Client: The target is a tail assembly chaperone from Caudoviricetes: MLDLAKIAVDPKLSQEGVWAEFWGGRFLLARRGPAYQARLGELYLEKKDLIKSDTKEGTEALMEIYQRSFADTVLLNWEGVSDEGVEIEFSPEAAFKVLSDPRLAELTTFLEQFSLNHSNYREAAEAEVADNVKSTAVS

The starting nanobody, numbered sequentially along its chain, is: EVKLVESGGGLVQPGGSLRLSCAASGSTYSLDLMGWYRQTPGKQRDLVADILLVGNTLYGDSVKGRFTISRDNTKNTVYLQMNSLKPEDTAVYYCYGHRGLLPGYWGQGTQVTVSS

Predicted structure:
Amino acid sequence: MLDLAKIAVDPKLSQEGVWAEFWGGRFLLARRGPAYQARLGELYLEKKDLIKSDTKEGTEALMEIYQRSFADTVLLNWEGVSDEGVEIEFSPEAAFKVLSDPRLAELTTFLEQFSLNHSNYREAAEAEVADNVKSTAVS
Amino acid sequence: EVKLVESGGGLVQPGGSLRLSCAASGSTYSLDLMGWYRQTPGKQRDLVADILLVGNTLYGDSVKGRFTISRDNTKNTVYLQMNSLKPEDTAVYYCYGHRGLLPGYWGQGTQVTVSS
């Protein structure tokens, strides 16, 4: 029998984010949902004349609105991120640079998939994520 | 893996209408953007129309006022209603879809021919 309470996302987790771990870095991820879509729509309208143009800049603008919307509304913070041993402090611009780097596709795929998975944003998921972190610490 | 399958192309007289459909399969999530591009031999693909999941639309200048894009998010399907067709609209029409940070997807194309 379906219990709707067990599949419902938690609005607080959706907005404030859930910490996800990837290769020892931690990423605070809001649930990709209405805020992401609203921001994407804003960027699309702002850039519509450029996106419509048959130019290199128009093609680049179209690609960037996804990366900007994600950096603005979904990837809220990180901890334990460095490049060649130099720590990178979180900022929306640093997030955009990471998300737009094709060499980091495995990371960006992880972040996107995590943020789309409703099971990460249920109250039981918060406890489940904490349990998973404990269980992986030994290996 | 997302697959885009176009339908609705064909031969039509000038002034006529066609409705293109493109269904996305293989994804549990809706695409952020779906749209249509067209290509004539020897030319690059041109934007015909795009529509975002939230409903925002963009049209190429040559089709604005004549074509209408819409989407049915419950079926993951985008439609292009093409009215007042001209010989210049003759092309292969490709469905395009994009989700987030991953590369976009292209359909196989459907031929539209406007000729008397």

Consultant: All structures and outcomes here are computed predictions about the interface, not measurements.

Client: Is the V54S variant a stronger binder?

Consultant: No, it is predicted to bind about as well, so the starting design remains the template. Val54 in CDR2 rests against the target's Gln37, while serine finds no lasting partner. Binder Leu53 also leaves that glutamine, and Tyr29 loses a hydrogen bond to the target's Leu116 backbone, apparently at little cost.

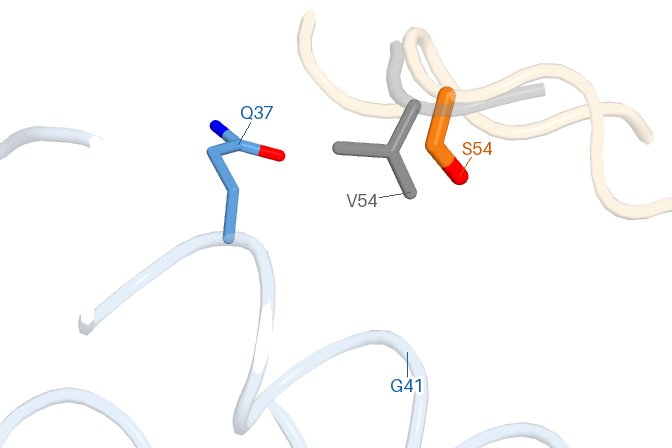
V54S near the target's Gln37 and Gly41, with the old side chain gray, the new one orange and target residues blue. Throughout, dashed lines are the polar contacts of just the one model drawn; the text follows the consensus of the predictions, so the two can differ.

Client: Is D32T a gain, a loss or neutral for binding?

Consultant: A predicted loss. Asp32 in CDR1 forms a salt bridge with the target's Arg32, hydrogen-bonds to its Tyr36 and Gln37, and touches its Leu40 and Tyr66. Threonine yields no reliable docking, probably because it lacks the charge anchoring that network.

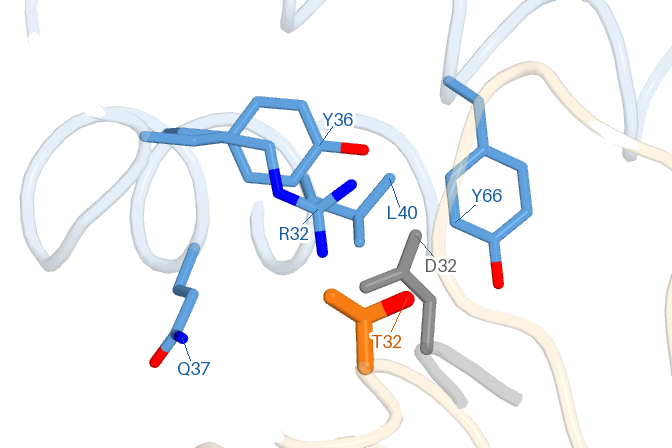
D32T with the target's Arg32, Tyr36, Gln37, Leu40 and Tyr66.

Client: Does R99L reduce the hold on the target?

Consultant: No, the modelled hold becomes far firmer, and this is the new template. Arg99 in CDR3 only grazes the target's Arg32 and Glu112, whereas leucine settles against its Leu116. Trading a poorly engaged charge for a hydrophobic contact plausibly explains the gain. Binder Leu33 also picks up the target's Leu62, though binder Asp32 lets go of Tyr36 and Tyr66.

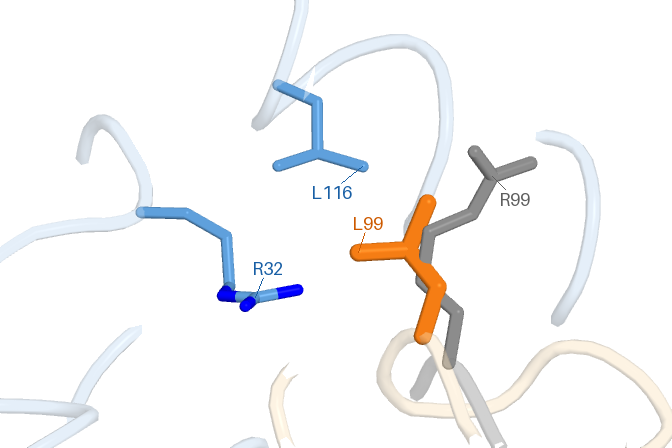
R99L with the target's Arg32 and Leu116.

Client: Would L101V bind less well than the template?

Consultant: Yes, far less well in the prediction. Like leucine, valine at this CDR3 position touches the target's Gln67, Phe70 and Glu112, keeps a backbone hydrogen bond to Glu112, and even adds Thr108. But binder Asp32 ends up near the like-charged Glu112, and Leu33 loses the target's Leu62. Branching close to the backbone may shift how the loop sits.

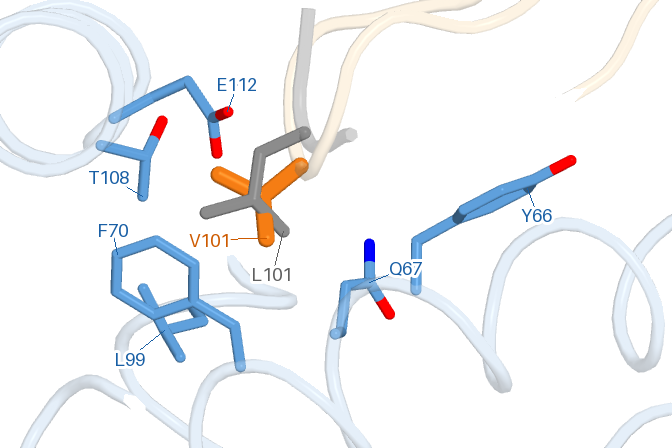
L101V among the target's Gln67, Phe70, Thr108 and Glu112.

Client: Does L52W make a stronger binder?

Consultant: No, a much weaker one is predicted. Leu52 in CDR2 nestles against Leu40 and Tyr44 on a target helix. With tryptophan, the complex has no dependable arrangement, suggesting too little room for its double ring.

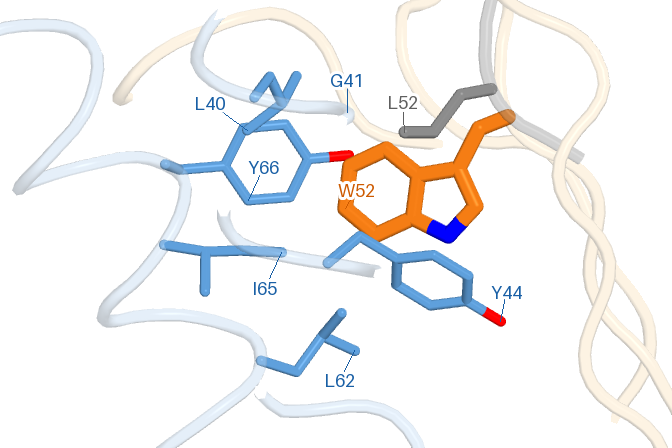
L52W with the target's Leu40, Gly41 and Tyr44.

Client: How would you label Y59L: gain, loss or neutral?

Consultant: Neutral, as computed, so the template stands. Either side chain at this CDR2 position merely brushes the target's Lys52, which likely explains the tolerance. Binder Leu33 slips off the target's Leu62 without evident penalty.

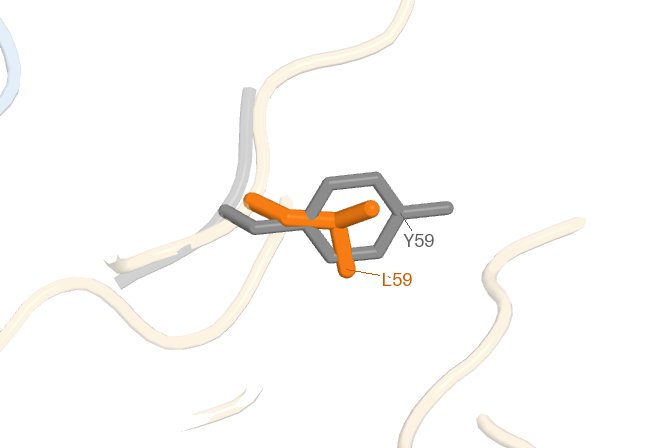
Y59L, with no target residue close enough to be drawn.

Client: Does L33F loosen the binder's grip?

Consultant: Yes, the predicted grip is greatly reduced. Leu33 in CDR1 lies against the target's Leu62 and Tyr66. Phenylalanine is also hydrophobic, but gives no trustworthy binding position, perhaps because its rigid ring crowds those neighbours.

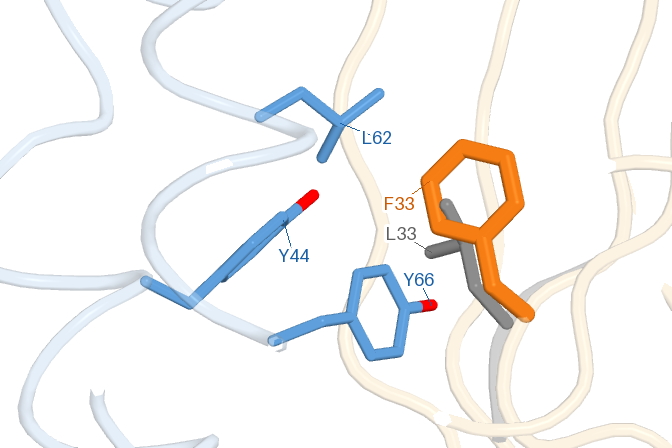
L33F with the target's Tyr44, Leu62 and Tyr66.

Client: Would L102V fall short of the template?

Consultant: Yes, it is expected to bind far less well. Leu102 in CDR3 leans on the target's Thr109 and Glu112. Valine, probably too short, only skims these and Met63. Binder Asp32 regains the target's Tyr66, while Leu33 loses its contact with Leu62.

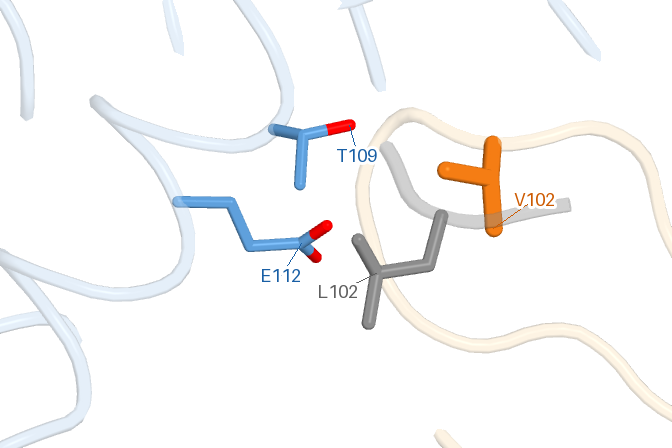
L102V with the target's Thr109 and Glu112.

Client: Is the L52V variant stronger?

Consultant: No, it is predicted to be weaker. Valine keeps the target's Tyr44 but no longer reaches its Leu40. Binder Asn56 gains the target's Leu45, and binder Tyr96 replaces Leu33 against its Leu62, without making up the difference. Together with tryptophan, this suggests a leucine-sized space.

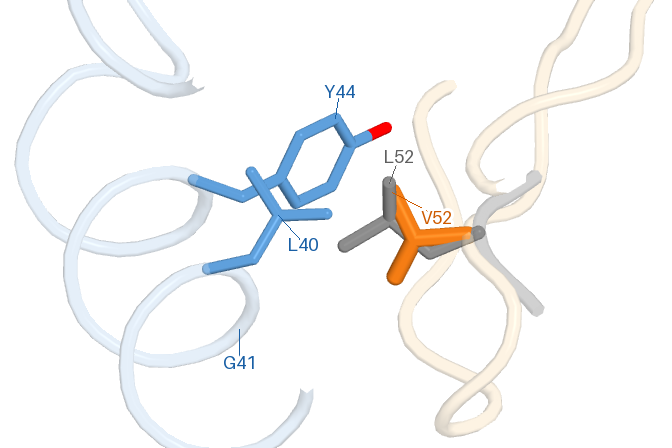
L52V with the target's Leu40, Gly41 and Tyr44.

Client: Gain, loss or neutral for D50W?

Consultant: A large predicted loss. Asp50 in CDR2 touches and hydrogen-bonds to the target's Tyr44. Tryptophan leaves the docking uncertain, presumably because it replaces a compact hydrogen-bond acceptor with a bulky ring.

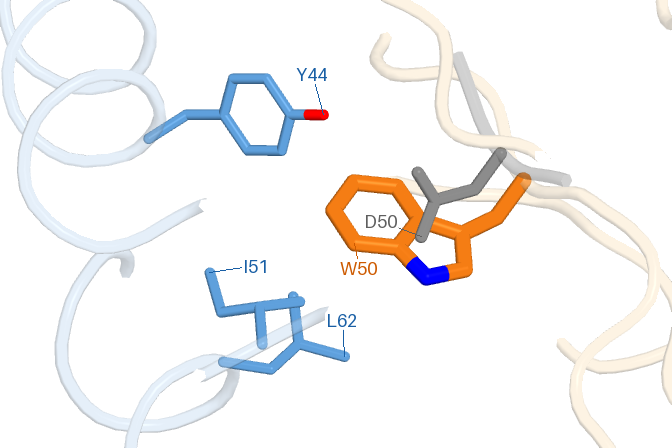
D50W with the target's Tyr44, Ile51 and Leu62.

Client: Does L102I weaken the hold?

Consultant: Yes, the computed hold is reduced. Isoleucine gives up leucine's contacts with the target's Thr109 and Glu112 and finds no stable substitute. Contacts shift elsewhere too, with binder Asp32, Gln44 and Tyr96 engaging the target's Tyr36, Asp54 and Leu62, respectively. Since isoleucine matches leucine in size, the early branching it shares with valine may be the problem.

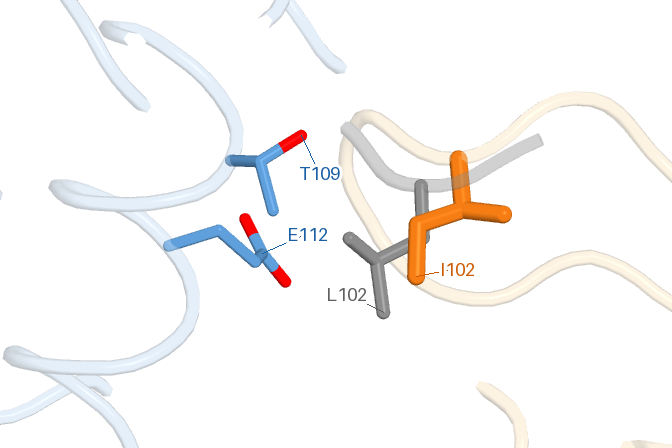
L102I with the target's Thr109 and Glu112.

Client: Would L101N bind less well than the template?

Consultant: No, it is predicted to bind better, and joins R99L in the template. Asparagine gives up the target's Phe70 and the backbone bond to Glu112, but still touches Gln67 and Glu112 and now hydrogen-bonds to Gln67. Binder His98 gains contact with the target's Leu62 and a hydrogen bond to its Tyr66. Unlike valine, asparagine roughly preserves leucine's shape, and its amide seems to suit these polar neighbours.

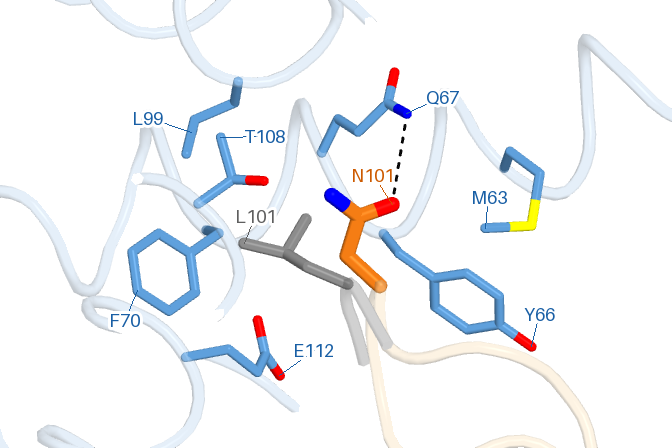
L101N among the target's Tyr66, Gln67, Phe70 and Glu112.

Client: Is G100N a stronger binder?

Consultant: No, far weaker by prediction. Gly100 in CDR3 sits close to the target's Arg32, Tyr36, Tyr66 and Glu112, with only faint contact. Asparagine produces no convincing complex. There may be no room for a side chain, or the loop may need glycine's backbone freedom.

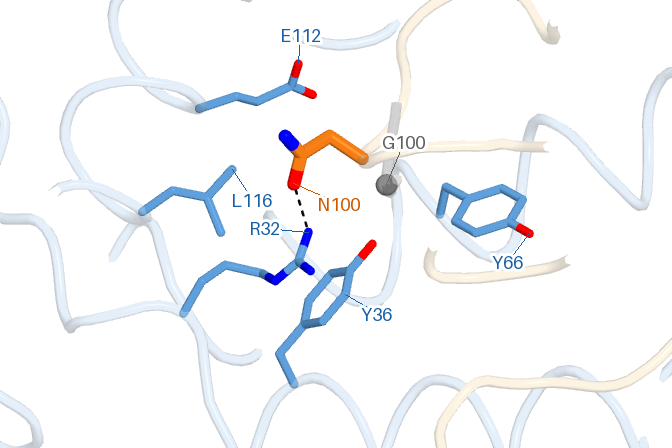
G100N with the target's Arg32, Tyr36, Tyr66 and Glu112.

Client: Which label fits L33V: gain, loss or neutral?

Consultant: Loss, and a large one in the model. In this template, Leu33 touches the target's Tyr44 and Leu62, whereas valine meets only its Tyr66. Binder His98 loses both newly gained interactions, though Leu58 picks up the target's Lys52. With phenylalanine also disfavored, leucine's size and shape appear to matter.

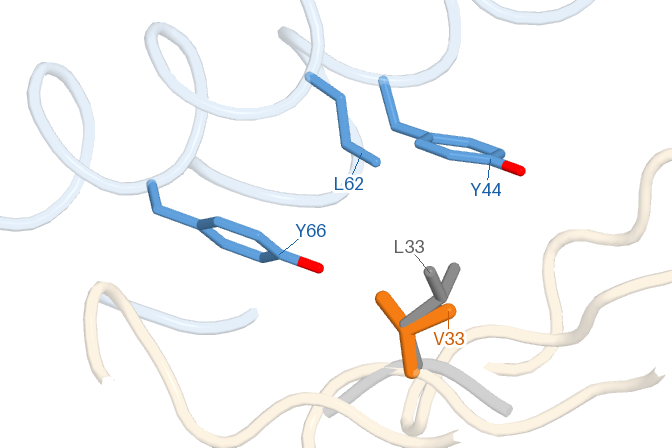
L33V with the target's Tyr44, Leu62 and Tyr66.

Client: Does N56L reduce the hold?

Consultant: No, the predicted hold becomes firmer, and the change is kept. Asn56 in CDR2 touches only the target's Tyr44, while leucine also covers its Gly41 and Leu45. A nonpolar side chain probably suits this hydrophobic helix face, even though binder Leu33 loses its contacts with the target's Tyr44 and Leu62.

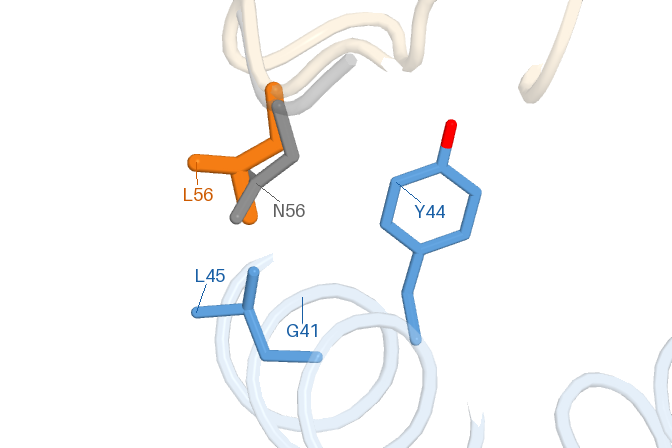
N56L with the target's Gly41, Tyr44 and Leu45.

Client: Which design is best overall?

Consultant: The one combining R99L, L101N and N56L, predicted to bind far better than the start, with a confidently modelled interface: EVKLVESGGGLVQPGGSLRLSCAASGSTYSLDLMGWYRQTPGKQRDLVADILLVGLTLYGDSVKGRFTISRDNTKNTVYLQMNSLKPEDTAVYYCYGHLGNLPGYWGQGTQVTVSS

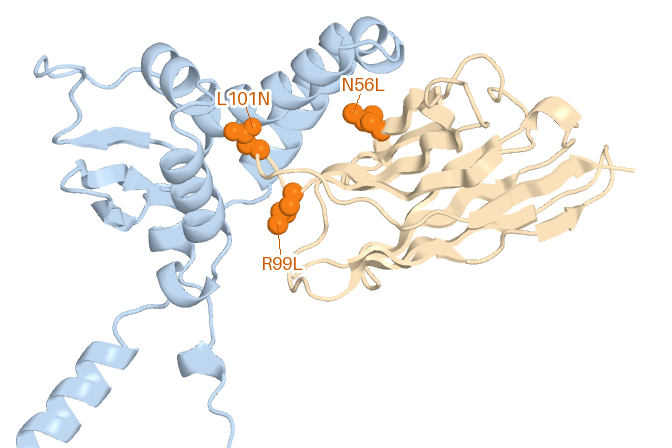
The final complex, with the target pale blue, the binder pale orange and the changed side chains as orange spheres.

Client: What does this target want from a binder?

Consultant: The predictions favor leucines on its hydrophobic helical surfaces. Binder positions 52, 56 and 58 cover the face around the target's Tyr44, position 99 meets its Leu116, and position 102 lies along its Thr109 and Glu112. Leucine is also preferred at binder position 33, although its shifting contacts don't fully explain why.

They also favor well-matched polar groups: binder Asp32 with the target's Arg32 and Gln37, Asp50 with its Tyr44, His98 with its Tyr66, and Asn101 with its Gln67. Binder positions 54 and 59 tolerate the changes tried.

In the binder, the predictions argue against losing the charge at 32, adding bulky rings at 33, 50 or 52, replacing Gly100 with asparagine, and using valine at 33, 52, 101 or 102, or isoleucine at 102. Hydrophobicity seems to help only when the shape fits.